The target was the KH-like domain of the GTPase Der from Francisella tularensis subsp. holarctica. The site was a mostly helical surface with adjoining loops, where aromatic and small nonpolar side chains lay among polar and charged ones.

The target sequence: KKITTADATRLMQLAVEAHSPPMVGKFRIKLKYAHVGGHNPPVIVIHGNQVSRLPNSYKRYLENFFREALDFRGTPIVFEFKQSE

The starting design, a 69-residue minibinder that met the site with two helices: MTERERPEAAVERRLDRAARRFVRLHRRMLRKAGASESPSPEELREFIDAKILFERLFRAVVEVERRRQ

Here is the predicted structure of the unmutated complex.
Amino acid sequence: KKITTADATRLMQLAVEAHSPPMVGKFRIKLKYAHVGGHNPPVIVIHGNQVSRLPNSYKRYLENFFREALDFRGTPIVFEFKQSE
Amino acid sequence: MTERERPEAAVERRLDRAARRFVRLHRRMLRKAGASESPSPEELREFIDAKILFERLFRAVVEVERRRQ
Repeated sequence: KKITTADATRLMQLAVEAHSPPMVGKFRIKLKYAHVGGHNPPVIVIHGNQVSRLPNSYKRYLENFFREALDFRGTPIVFEFKQSE
Repeated sequence: MTERERPEAAVERRLDRAARRFVRLHRRMLRKAGASESPSPEELREFIDAKILFERLFRAVVEVERRRQ
């Protein structure tokens, strides 16, 4: 089953709308866009500002969101986070 | 297989369950909005309760993660 870049970015935006990343110190973490970076297991690459500061619990929330939306129960999804620049 | 959980693991497990329920209910709300349907008062209450619980647990776990550095 394939997911497009548009689908990945839309799911990411929906996840952020449902529950935003927390601020870390004075820094606001921003997730900008996402795309598929690999297959088997699916790799979702998320680009944004200050992404190295994302709490592990938020990363797990994203996993729950994507897994539920894509009906990938029991299937691992790998996330990669890249600094936009 | 009857090992007692550490307190941190218990909170993280509760957070995971709360996140799954919150996400499921949120997606239901999105589907209704896309179909131009209004949720019942009961459905809305259930969603709000799930969101409040999830957000409380999320803040607690993030605080624990901060203290560990």

Each step applied one or two swaps to the best design so far, called the current lead. All contacts and changes in binding described here were estimated from computed structures, and none was tested by experiment.

The first step was R27V, in the binder's first helix, where the arginine rested against target A69. Predicted affinity was much higher, and the variant became the current lead. The valine touched target F65 and E68 as well as A69. Binder H26 and L30 also reached F65, and binder V23 met target N64, although binder D16 lost its hydrogen bond to N64. A compact nonpolar side chain probably let the helix settle onto this patch better than a long, charged one.

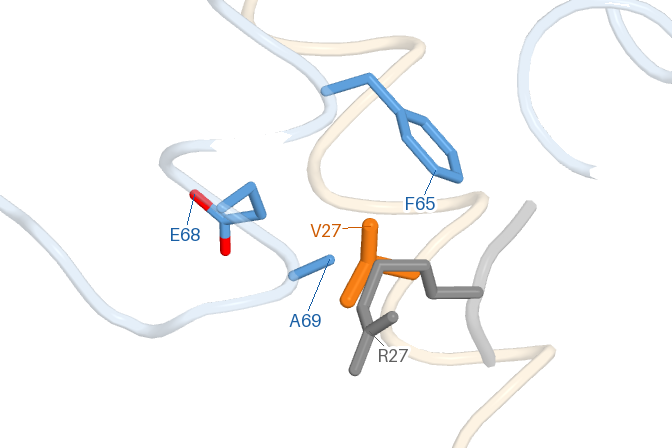
R27V beside target F65, E68 and A69, with the old side chain in gray, the new one in orange and target residues in blue. Here and below, any dashes link polar atoms that lie close in one sampled model; a bond that most other predictions lack is treated as absent in the text.

V23L/F58L changed both helices. Binder V23 had nestled among target Y61, N64, F65 and E68, while binder F58, in the second helix, lay against target H19, P22, S57 and Y58. Computed binding went down sharply. The binder could no longer be placed reliably on the target. Both swaps kept nonpolar character, so shape was the likelier problem, though either could have been responsible.

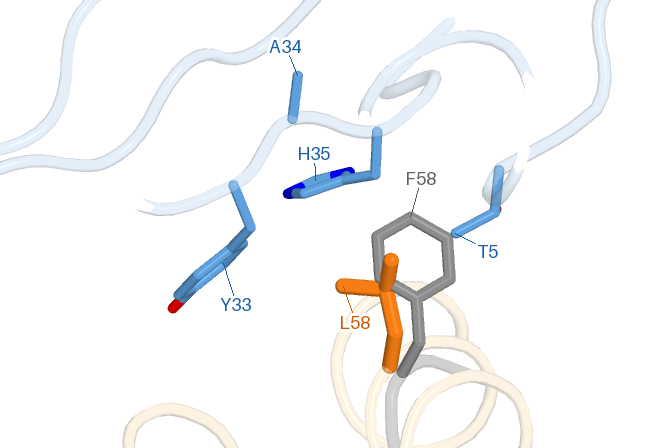
F58L with target T5, Y33, A34 and H35, the old binder overlaid on the new pose.

Next, V23A/V27F shrank one binder valine and enlarged the other, a helical turn apart, where both had touched target F65 and E68. The pair was computed to be strongly unfavorable. The alanine lost target Y61 and N64, while the phenylalanine reached target L11 and left E68. Binder L30 came off F65, and new polar links from binder D16 to target R60 and N64 evidently did not compensate. Bulk at one position apparently could not stand in for fit at the other.

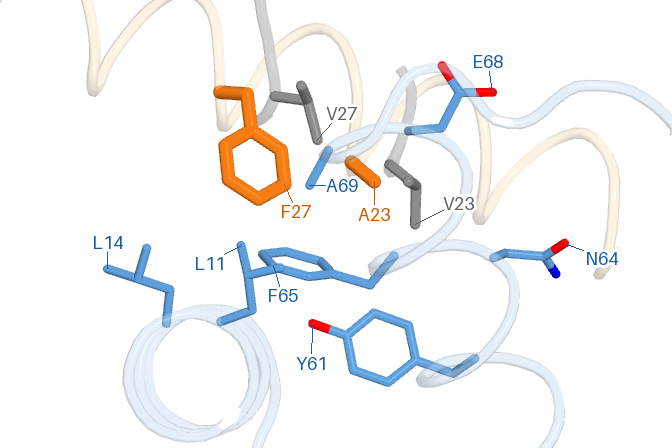
V23A/V27F among target L11, L14, Y61, N64, F65, E68 and A69.

F58Y added only a hydroxyl to the binder ring that lay against target H19, P22, S57 and Y58. By the model, this variant was far less likely to bind. The tyrosine touched the same residues, so the contacts did not explain the drop. Perhaps there was little room at the ring's tip, or the hydroxyl was shielded from water without finding a partner.

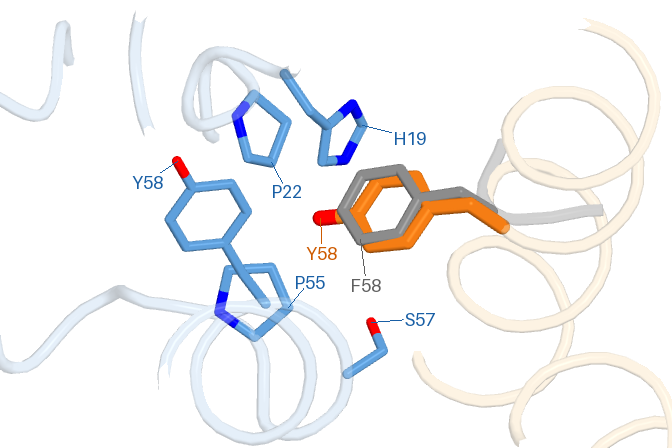
F58Y beside target H19, P22, P55, S57 and Y58.

P7E/M29L altered two first-helix residues, neither in regular contact with the target. The pair was predicted to improve binding and joined R27V in the current lead. The new residues also stayed clear of the target, but binder E65 showed added contact with target N56, including a backbone hydrogen bond, and a further hydrogen bond to target S57. Glutamate and leucine both suit helices, so a steadier fold was a plausible cause, though neither swap was tested alone.

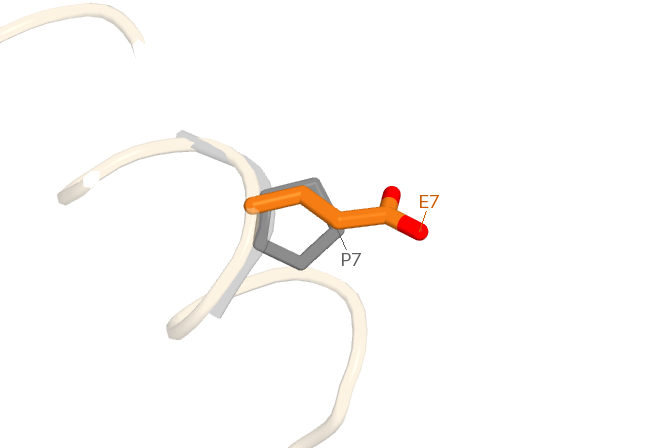
P7E on the binder, with no target residue near enough to draw.

In L15T/E65R, the binder's leucine had only grazed target S57, whereas its glutamate had hydrogen-bonded to target N56 and S57. Predicted affinity was much lower. The threonine made no lasting contact, and the arginine touched N56 without those hydrogen bonds, its positive charge close to target R60. Binder D16 gained a salt bridge to R60, but binder L30 and V62 lost their packing. Charge repulsion and the missing bonds offered a likely explanation, although L15T may have contributed.

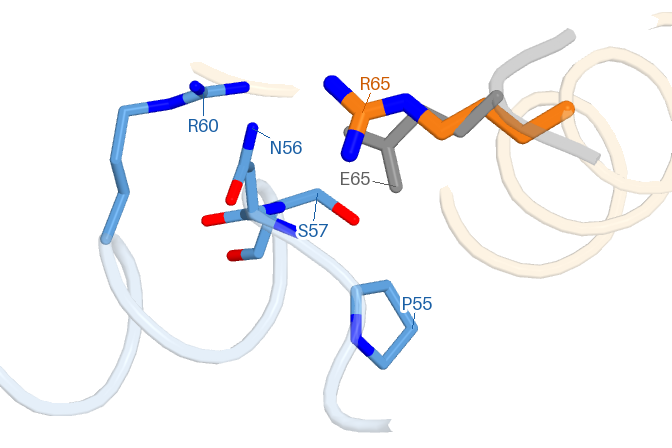
E65R near target P55, N56, S57 and R60.

R24M/F54I replaced a binder arginine that leaned on target E68 and a second-helix ring that touched target H19 and Y61. The swaps were predicted to impair binding severely. No dependable bound arrangement emerged. Isoleucine lacks a flat face to offer the target's rings, and methionine lacks a charge to complement E68, so either loss could have mattered.

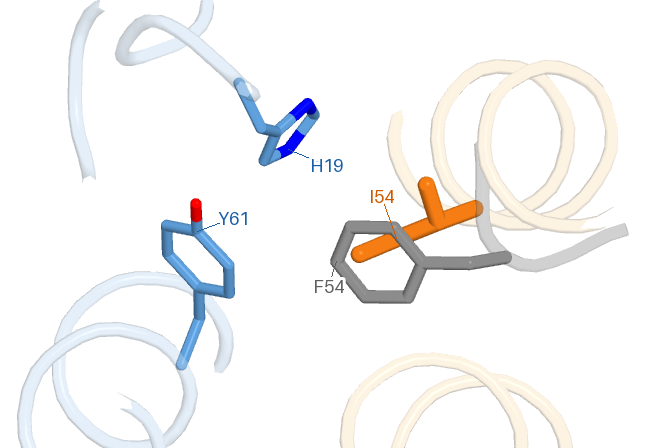
F54I beside target H19 and Y61.

F22D/E65D put aspartate in place of binder F22, which sat against target A18 and Y61, and binder E65, the partner of target N56 and S57. Computed binding fell steeply, and the binder's position became uncertain. A charge on a nonpolar patch is usually costly because it must shed water, and the shorter acid at position 65 may have fallen short of its partners.

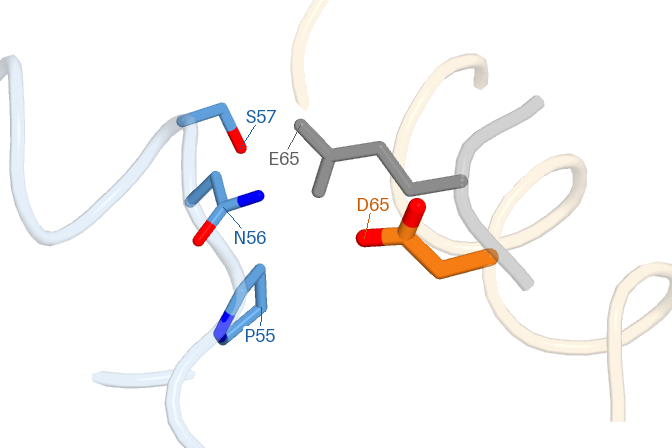
E65D with target P55, N56 and S57.

V27E/V62D exchanged two binder valines for acids, the first having touched target F65, E68 and A69, the second target P55. This was computed to be highly unfavorable. There was no trustworthy complex to inspect, but both swaps put charge where nonpolar packing had been, and the glutamate may also have been repelled by E68.

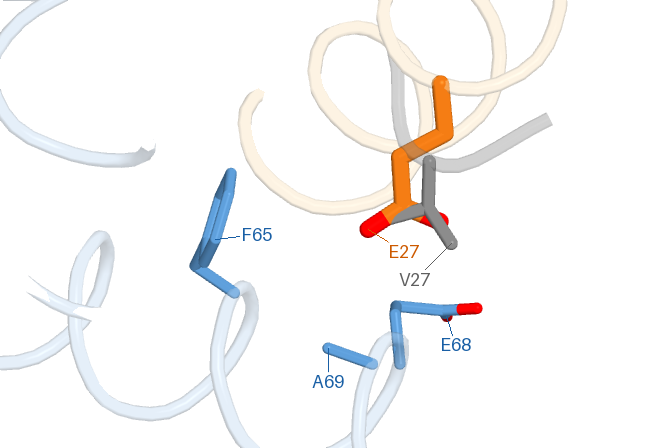
V27E next to target F65, E68 and A69.

D16L/F58L followed. Binder D16 had just brushed target N64, and binder F58 had occupied the patch around target H19 and P22. The model made this variant much less likely to bind and left its placement unresolved. F58L had now appeared in two poor variants with different companions, which cast suspicion on losing the ring without proving the point.

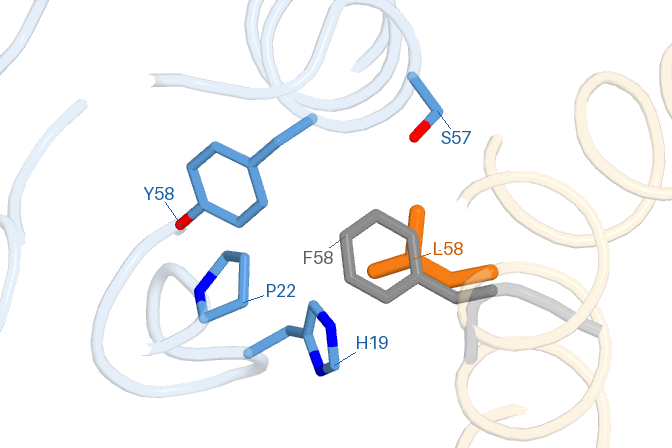
F58L among target H19, P22, S57 and Y58.

F54V/E65H changed the binder ring beside target H19 and Y61, together with the glutamate bonded to target N56 and S57. Predicted affinity was far lower, with no well-defined docking. Valine would cover less surface than phenylalanine, and histidine would be a poor mimic of a carboxylate accepting hydrogen bonds, but their effects could not be separated.

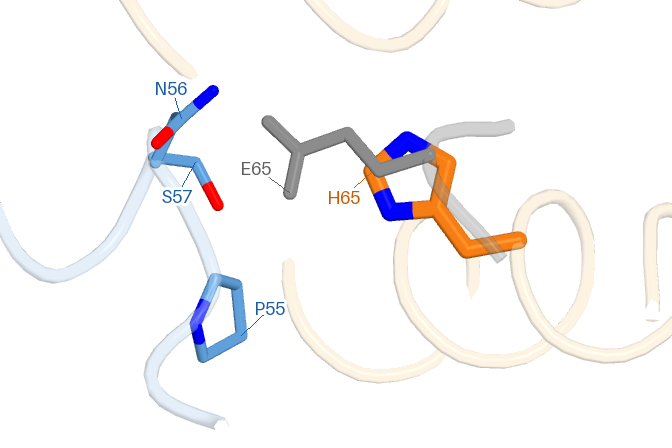
E65H near target P55, N56 and S57.

L15Y/F47D replaced the binder leucine that skimmed target S57 and a second-helix phenylalanine with no consistent target contact. Computed binding went up, and both swaps were carried into the current lead. The tyrosine lay against S57 and hydrogen-bonded to its backbone, while the aspartate stayed off the interface. Binder D16 gained a salt bridge to target R60, although binder H26 left target F65 and binder E65 left target N56. Tyrosine's reach and hydroxyl offered a plausible reason, but F47D could have helped indirectly.

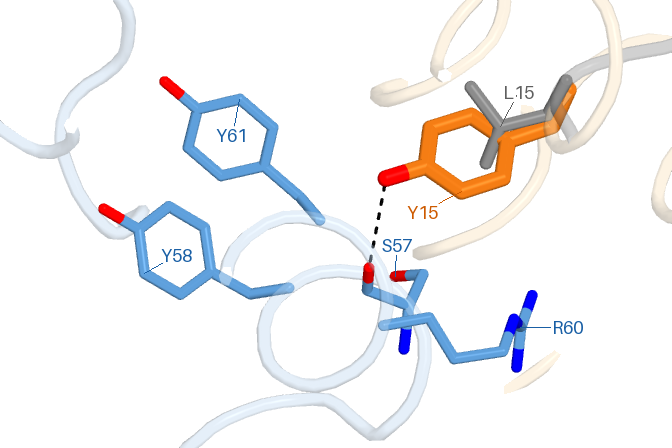
L15Y beside target S57, Y58, R60 and Y61.

F58H put a smaller, polar ring where the binder's phenylalanine met target H19, P22, S57 and Y58. Predicted affinity was essentially unchanged, and the current lead kept its phenylalanine. The histidine still touched P22 and Y58 and formed hydrogen bonds to H19 and S57, which may have offset the lost nonpolar surface. Set beside the tyrosine result, this suggested that the spot accepted polarity if the ring stayed compact and found partners.

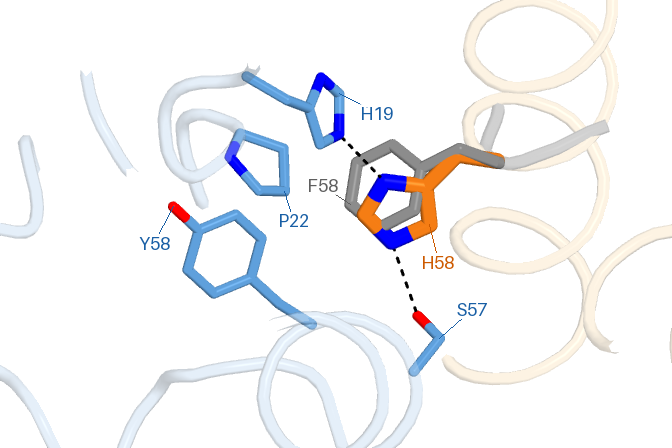
F58H among target H19, P22, S57 and Y58.

In Y15N/V27M, the binder's tyrosine had been bonded to the backbone of target S57, and its valine had rested on target F65, E68 and A69. The combination was predicted to impair binding greatly, and the model settled on no clear pose. Asparagine may have been too short to reach S57, or methionine too long for the valine's place.

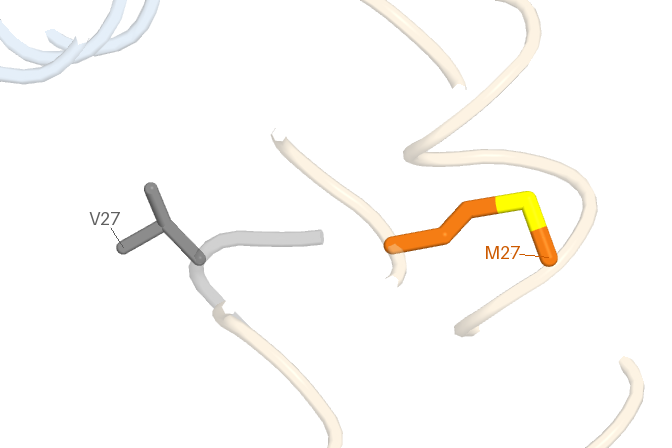
V27M with the old binder overlaid on the new pose and no target residue near enough to draw.

F54S/F58L removed both second-helix rings that met target H19, one also touching target Y61 and the other target P22, S57 and Y58. Computed binding dropped a long way. The resulting placement was too doubtful to interpret. The rings, a turn apart, had probably formed a continuous packing surface that serine and leucine could not reproduce.

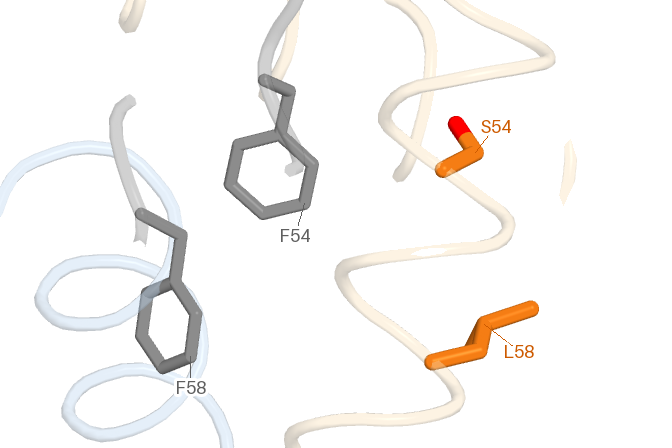
F54S/F58L with the old binder superimposed on the new pose and no target residue within drawing range.

F54N changed only the binder ring lying against target H19 and Y61. It was computed to be very unfavorable, with no reliable binding geometry. This step isolated position 54: a small polar amide could not replace the phenylalanine. The earlier isoleucine, valine and serine variants were consistent with a need for a broad aromatic face, although each had carried a second swap.

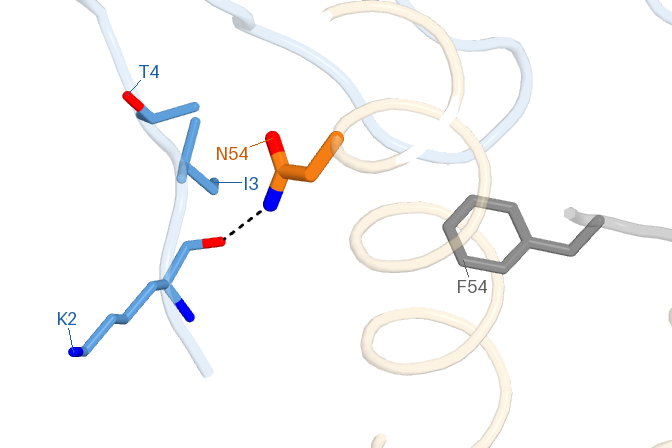
F54N with target K2, I3 and T4, the old binder overlaid on the new pose.

V23M/E65W enlarged the binder valine seated among target Y61, N64, F65 and E68, and the glutamate hydrogen-bonded to target S57. By the model, binding was far less likely, and the complex was poorly defined. Methionine may have crowded a snug space, while tryptophan offered no carboxylate for S57.

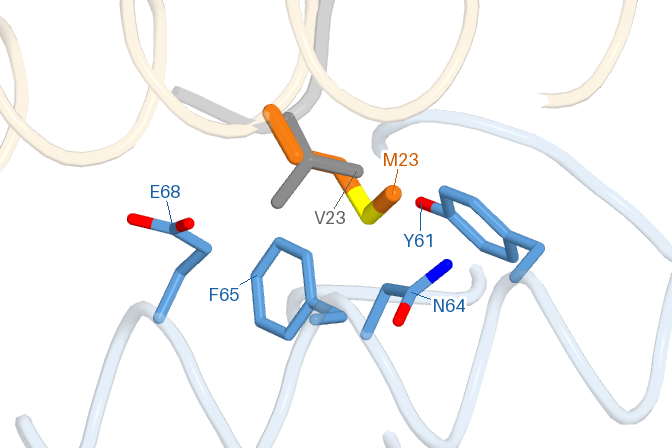
V23M among target Y61, N64, F65 and E68.

V23W altered that same valine alone, amid target Y61, N64, F65 and E68. Predicted affinity was much lower. The tryptophan kept N64 and E68 but lost the aromatic Y61 and F65. Along the helix, binder F22 came off target Y61, binder R24 off target E68 and binder L30 off target F65. The large ring seemed to prop the helix away from the surface, costing its neighbors their contacts too.

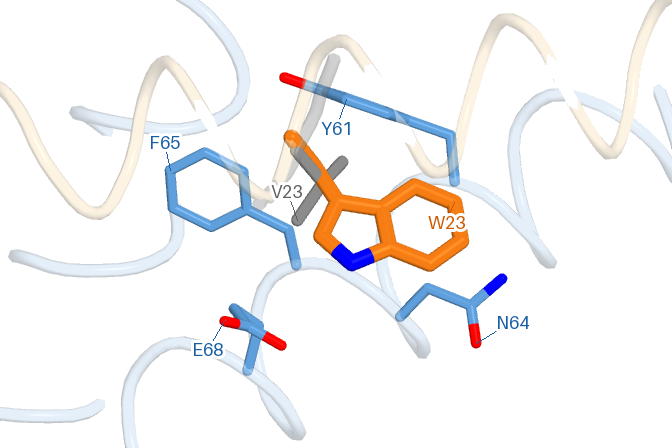
V23W beside target Y61, N64, F65 and E68.

Y15N, by itself, replaced the binder tyrosine that lay on target S57 and bonded to its backbone. Computed binding went down heavily, and the binder had no secure placement. Asparagine can form hydrogen bonds, so the missing feature was probably reach or nonpolar bulk, some of which the earlier leucine had supplied. This swap was enough to account for the Y15N/V27M result, leaving the effect of V27M unknown.

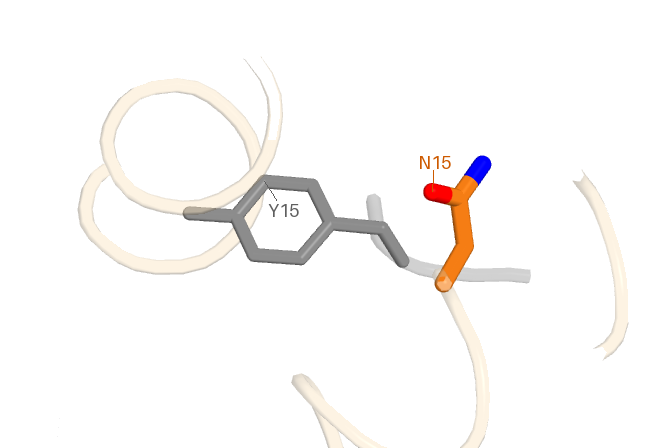
Y15N with the old binder overlaid on the new pose and no target residue close enough to show.

The best design of the series carried P7E/L15Y/R27V/M29L/F47D. Its predicted affinity was far higher than that of the start, and its interface was modeled with confidence.

Its sequence: MTEREREEAAVERRYDRAARRFVRLHVRLLRKAGASESPSPEELREDIDAKILFERLFRAVVEVERRRQ

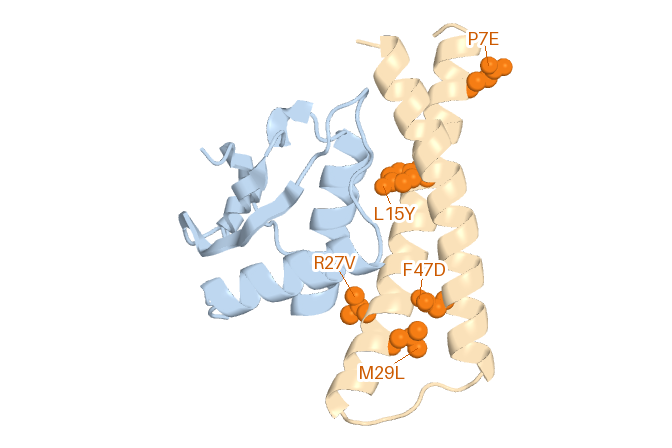
The whole final complex, with the target in pale blue, the binder in pale orange and the side chains that differ from the start as orange spheres.

Overall, the predictions favored a first helix that fitted closely against target Y61 and F65, with compact valines at binder positions 23 and 27, flanked by nonpolar F22 and L30. On the second helix they favored rings beside target H19: phenylalanine at 54, and phenylalanine or histidine at 58. Around this core, binder Y15 and E65 hydrogen-bonded to target S57, and binder D16 paired with target R60. Further hydrogen bonds ran from binder R31 to the backbone of target E68 and A69, from binder K51 to the backbone of target A18, and from binder E55 to target H19, though those positions were never varied.

The clearest things to avoid in the binder, by the model, were arginine at 27, tryptophan at 23, tyrosine at 58 and asparagine at 15 or 54. Paired swaps argued more tentatively against acids at 22, 27 or 62, other size changes at 23, leucine at 58 and replacing the glutamate at 65, particularly with a positive charge near target R60.